# Designing a minibinder for Vibrio ThiS, one substitution at a time

How do you grip a surface where greasy side chains sit among acids, amides and exposed backbone? Hydrophobic groups need close-fitting cover, while polar groups need a partner if they are shut away from water. That is the problem posed by this site on ThiS, a sulfur carrier protein from Vibrio.

Target sequence: MLITVSVNGVTQQIKSQSTLTSLQHEFDLPTVGCVFAINDQIIPKGLWKTQQLCEGDQISLFQAIAGG

Starting minibinder, 94 residues: DLVNEYLAEEAERFKKEYEGEKIDLTARLVEVKKGVYRIILSVGGEEYYLDRYFSESQALKLAINFLKTGYKYYKSPDELRIFLAQFEFKKINQ

Structure prediction before any mutation:
Amino acid sequence: MLITVSVNGVTQQIKSQSTLTSLQHEFDLPTVGCVFAINDQIIPKGLWKTQQLCEGDQISLFQAIAGG
Amino acid sequence: DLVNEYLAEEAERFKKEYEGEKIDLTARLVEVKKGVYRIILSVGGEEYYLDRYFSESQALKLAINFLKTGYKYYKSPDELRIFLAQFEFKKINQ
């Protein structure tokens, strides 16, 4: 079953029960030097594997620039 | 400067909006070199920095999200400090 989320304002269809980590794999997103927020709540890295995404989630990805 | 004044106004807005008078959270940006910014958060007068660098626009958006997260989801400074420890924030030595 698919759910609809947005990543930095771009709508995506993903599997229900997806996590931030599975999202990173599916869309080849950065795995280091970034920060995620879901619906304006910043999510610590320790929760990326377990935080399940829901229909309508607005996901923000913030990427650090070189030097880190 | 104008960006840090804006962040101060936003911190006050969120404090009032979420009744966060017990949370004294503010954010400021520091330009470490041209176009490269660091985020500093203050919780109850104790300053913390994120050991990551961002463009100005990314740093601003992220700082706003830290302010909103802090005021919306945390009810005490101690809970917020625990959250920051889960992130790569480092306390600034006096």

The binder approaches ThiS with its second and third helices and nearby loops. Each round makes a substitution in the binder and compares it with the reference, the best design so far. All structures and effects on binding here come from computational prediction, not measurement.

## Round 1: Q86E

Does an acid suit the binder's loop position 86?

Prediction: Q86E leaves the modelled interface about as good as before. Glutamine rests against target P44, whereas glutamate only grazes it, so this contact seems to count for little.

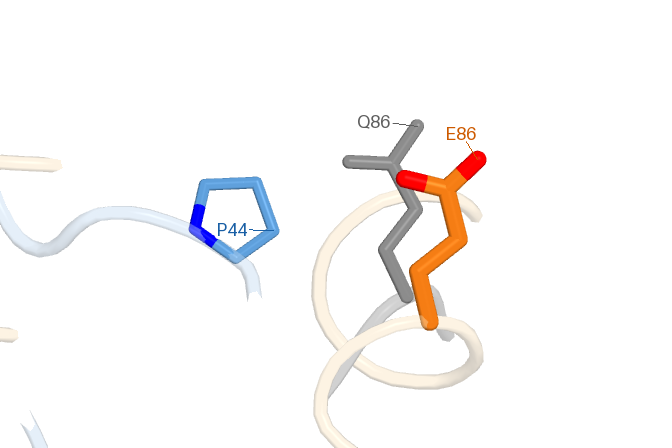
Q86E near target P44, with the old side chain in gray, the new one in orange and target residues in blue. In every panel, a dashed line is a polar contact in that particular model; the text goes by what most predictions agree on, which may be fewer bonds.

## Round 2: Y53E

What happens when a binder loop trades a ring for a charge?

Prediction: Y53E has no clear effect on predicted binding. Both residues form a backbone-to-backbone hydrogen bond with target I65, which requires no particular side chain.

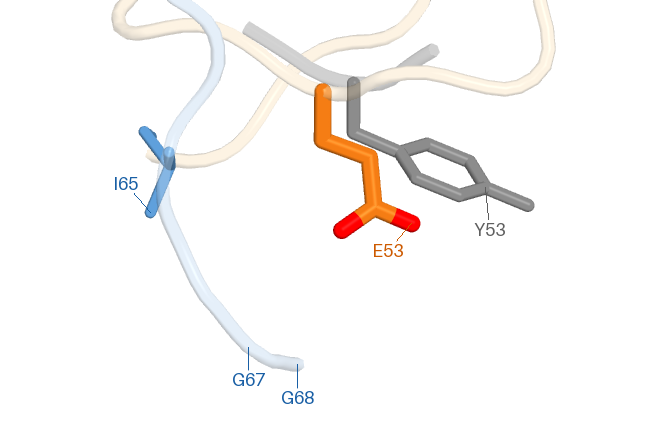
Y53E with target I65, G67 and G68.

## Round 3: Y73R

How does arginine fare at position 73, in the binder's second helix?

Prediction: With Y73R, the modelled interface holds steady. Tyrosine packs against target Q41, while arginine only brushes Q41 and I42. Binder T69 loses its hydrogen bond to the target D40 backbone, but binder N65, T69 and K72 gain packing on target D40, I42 and Q41, respectively, perhaps compensating.

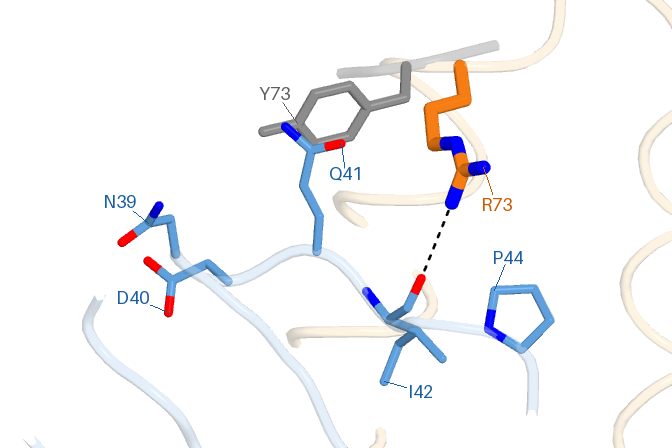
Y73R with target N39, D40, Q41, I42 and P44.

## Round 4: Y73F

Does the tyrosine hydroxyl matter here?

Prediction: Y73F is expected to bind much like the reference. The ring still lies against target Q41, suggesting that the hydroxyl adds little in this design.

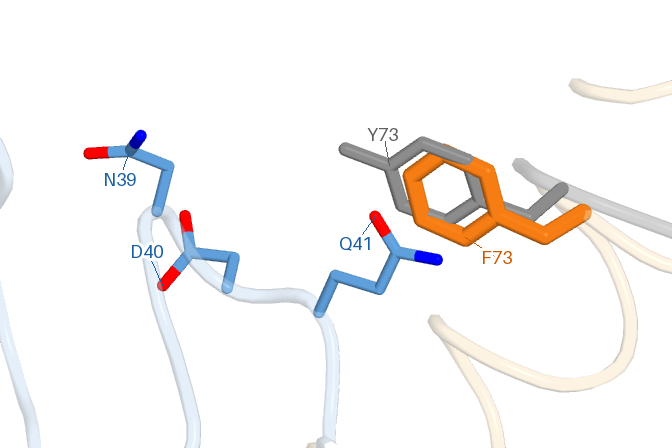
Y73F beside target N39, D40 and Q41.

## Round 5: Y53W

What does a larger ring do at binder position 53?

Prediction: Y53W makes little difference to the modelled complex. Tryptophan keeps the backbone bond to target I65 and also reaches target G68, without evident benefit.

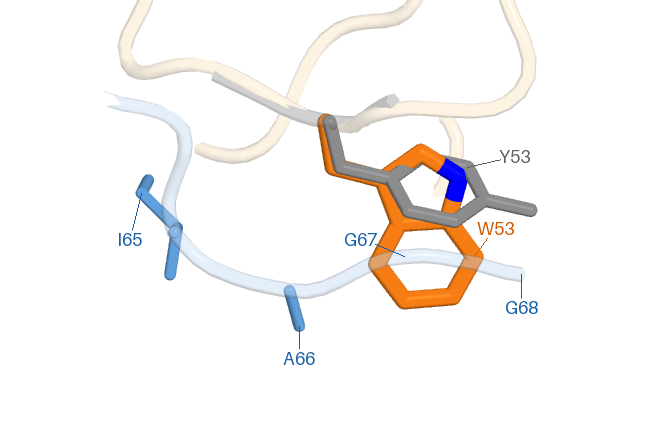
Y53W alongside target I65, A66, G67 and G68.

## Round 6: Y73E

How about a negative charge at binder position 73?

Prediction: Y73E is predicted neither to improve nor to impair binding. Glutamate, like tyrosine, leans on target Q41. Binder N65 and T69 gain packing, while binder Q58 and T69 lose hydrogen bonds to the backbones of target Q63 and D40, respectively. Position 73 appears permissive.

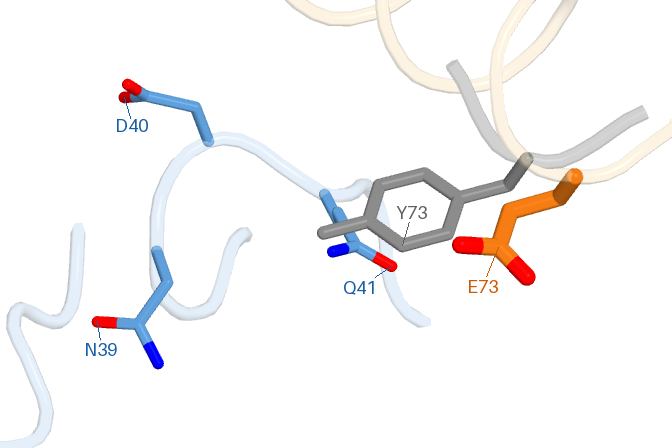
Y73E near target N39, D40 and Q41.

## Round 7: L62F

How does the binder's second helix respond to a ring at position 62?

Prediction: L62F is predicted to destabilize the complex severely. Leucine sits against the hydrophobic strand residues V35 and F62 of the target. With phenylalanine, no reliable binding arrangement emerges, so its contacts are unknown. The rigid ring may simply not fit.

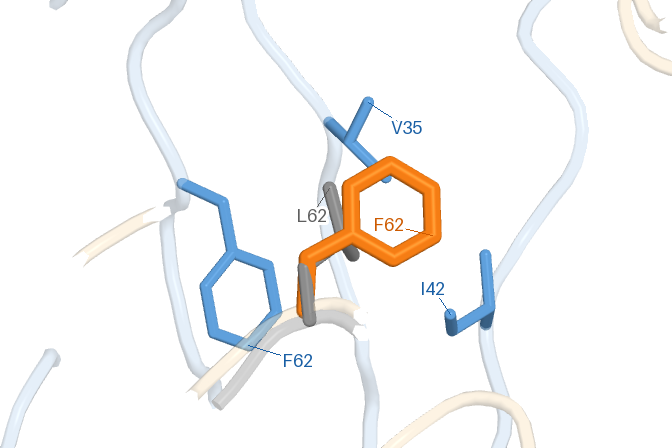
L62F with target V35, I42 and F62.

## Round 8: L62I

And what about an isomer of leucine?

Prediction: The modelled interface deteriorates with L62I. Isoleucine retains target F62 but loses V35. Elsewhere, binder Q58 loses its hydrogen bond and binder R52 gains contact with target G33. Isoleucine branches closer to the backbone than leucine, so both substitutions here suggest that shape matters beyond greasiness.

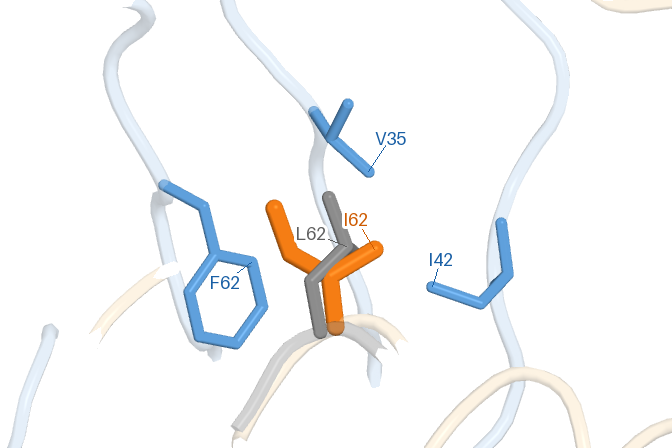
L62I facing target V35, I42 and F62.

## Round 9: T69I

What if binder T69, on the same helix, becomes hydrophobic?

Prediction: T69I is predicted to impair binding sharply. Threonine hydrogen-bonds to the backbone of target D40 and I42, and the variant has no trustworthy docked structure. Isoleucine is larger and lacks a hydroxyl, so it probably crowds this loop or leaves its polar groups unpaired.

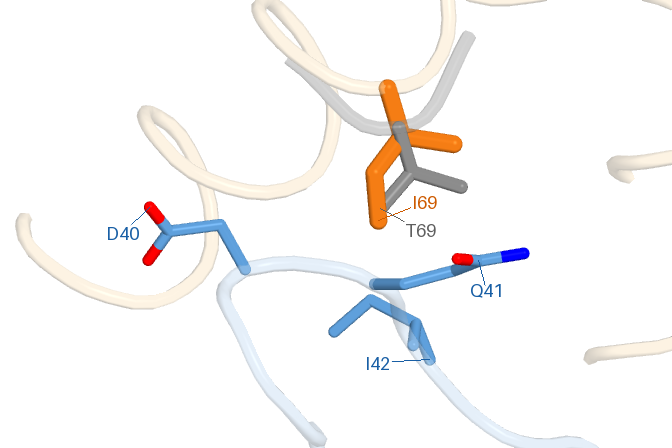
T69I beside target D40, Q41 and I42.

## Round 10: N65L

Does leucine suit position 65 of that helix?

Prediction: N65L leaves predicted binding essentially unchanged. Asparagine touches target I42 and F62, and leucine adds D40, while binder Q58 loses its hydrogen bond. Hydrophobicity alone seems insufficient for a gain.

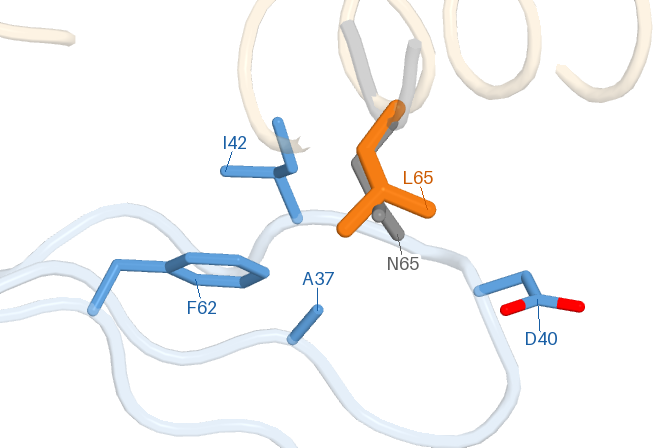
N65L among target A37, D40, I42 and F62.

## Round 11: R52L

What follows from removing the charge at the binder's loop position 52?

Prediction: The modelled interface improves with R52L, and this design becomes the reference. Arginine hardly reaches target A64, whereas leucine settles against both G33 and A64. These small, nonpolar residues plausibly suit a compact hydrocarbon better than a long, charged chain. Binder T69 also gains packing on target I42, and binder Q58 loses its hydrogen bond.

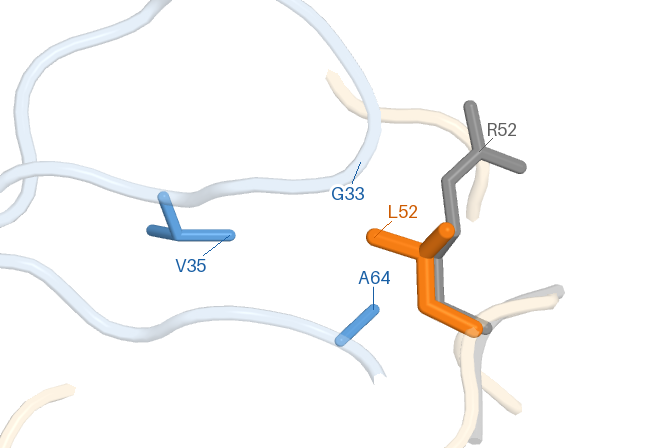
R52L with target G33, V35 and A64.

## Round 12: Q86E

How does this substitution behave with L52 in place?

Prediction: Q86E again produces no real change in predicted binding. Contact with target P44 fades as before, while binder F87 gains contact with target V35. The reference keeps Q86.

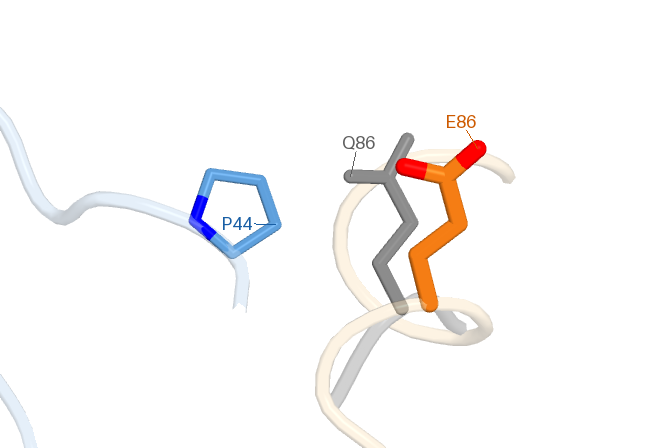
Q86E next to target P44.

## Round 13: F87D

What happens when the binder's loop residue F87 becomes a small acid?

Prediction: F87D is predicted to stabilize the complex, and it joins L52 in the reference. Phenylalanine covers target I42, I43 and P44, yet aspartate makes no lasting target contact. Meanwhile, binder Y73 gains a hydrogen bond to the target N39 backbone, and binder Q58 regains its bond to target Q63. Removing the ring may let the binder seat better, though aspartate's own contacts cannot explain the gain.

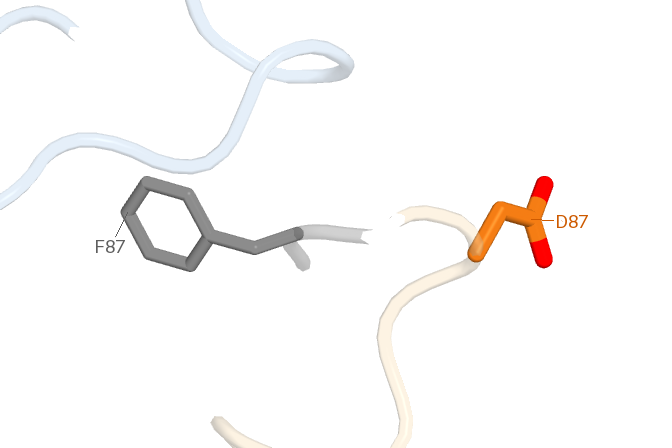
F87D with the old binder laid onto the new pose and no target residue near enough to draw.

## Round 14: N65V

How does valine fare at binder position 65?

Prediction: N65V is predicted to improve binding and is carried forward with L52 and D87. Valine touches target D40, I42 and F62, just as asparagine does in the reference. Binder Q58 loses its hydrogen bond, and binder K61 leaves target F62. The contacts offer no clear explanation. A compact nonpolar group may fit best, although leucine's neutral result comes from an earlier reference.

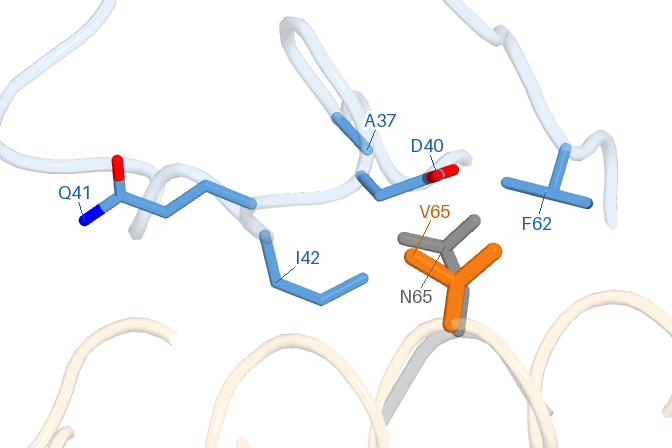
N65V among target A37, D40, Q41, I42 and F62.

## Round 15: D87F

What does restoring the binder's ring do now?

Prediction: D87F is predicted to destabilize the complex, so D87 stays. Where aspartate has no steady partner, phenylalanine packs against target V35, I42, I43 and P44, but binder E88 loses a hydrogen bond to the target K45 backbone. Again, the ring's packing seems to come at the expense of polar contacts elsewhere.

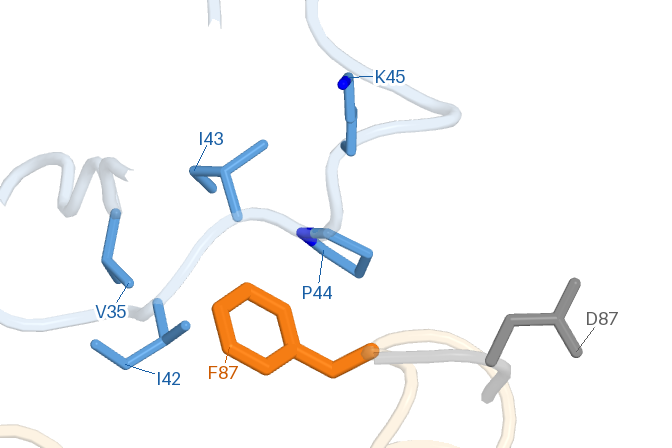
D87F with target V35, I42, I43, P44 and K45, the old binder laid onto the new pose.

## Round 16: L52R

What about returning arginine to binder position 52?

Prediction: L52R impairs predicted binding, and the reference keeps leucine. Arginine holds on to target A64 but gives up G33, supporting the idea that leucine suits this small patch.

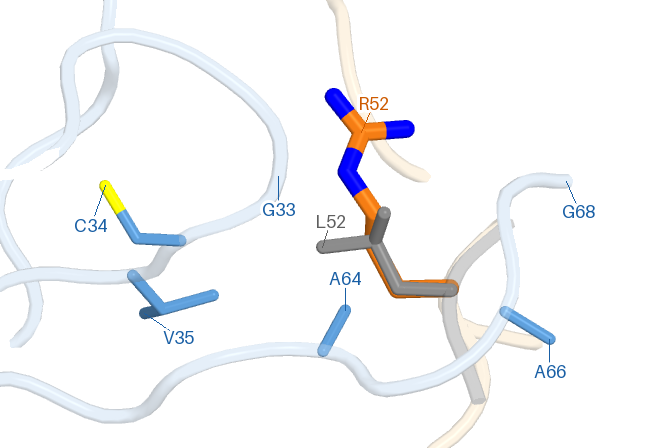
L52R with target G33, C34, V35, A64, A66 and G68.

## The resulting design

The best design combines R52L, N65V and F87D. Its interface is confidently modelled, and it is predicted to bind far better than the starting design.

Final sequence: DLVNEYLAEEAERFKKEYEGEKIDLTARLVEVKKGVYRIILSVGGEEYYLDLYFSESQALKLAIVFLKTGYKYYKSPDELRIFLAQDEFKKINQ

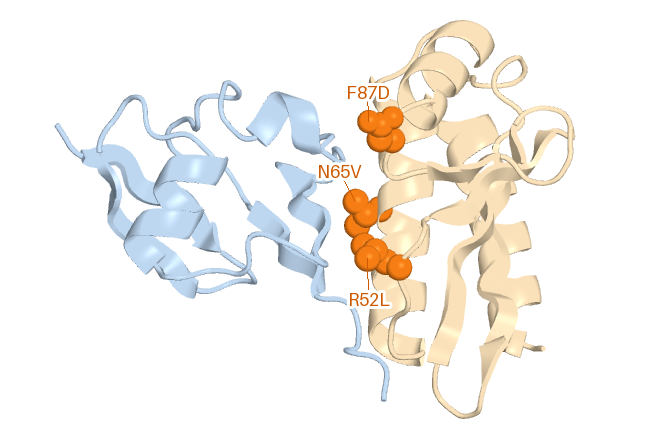
The final complex, with the target in pale blue, the binder in pale orange and the substituted side chains as orange spheres.

## What ThiS wants from a binder

The predictions favor well-fitted hydrophobic side chains: leucine at binder position 62 against target V35 and F62, leucine at 52 over target G33 and A64, and valine at 65 beside target I42 and F62. Binder F54, F66 and F83 supply further packing, though their importance is untested.

They also favor pairing with the target's exposed backbone, notably through the small, polar binder T69 at target D40 and I42. Binder Y53, Y73 and E88 bond to the backbone of target I65, N39 and K45, respectively, and binder K68 forms an untested salt bridge with target D40. Binder positions 53, 73 and 86 tolerate the substitutions tried, and binder Q58's hydrogen bond appears dispensable.

In the binder, the predictions argue against phenylalanine or isoleucine at 62, isoleucine at 69 and arginine at 52. At 87, they prefer an aspartate that stays clear of the target to a phenylalanine that packs against it.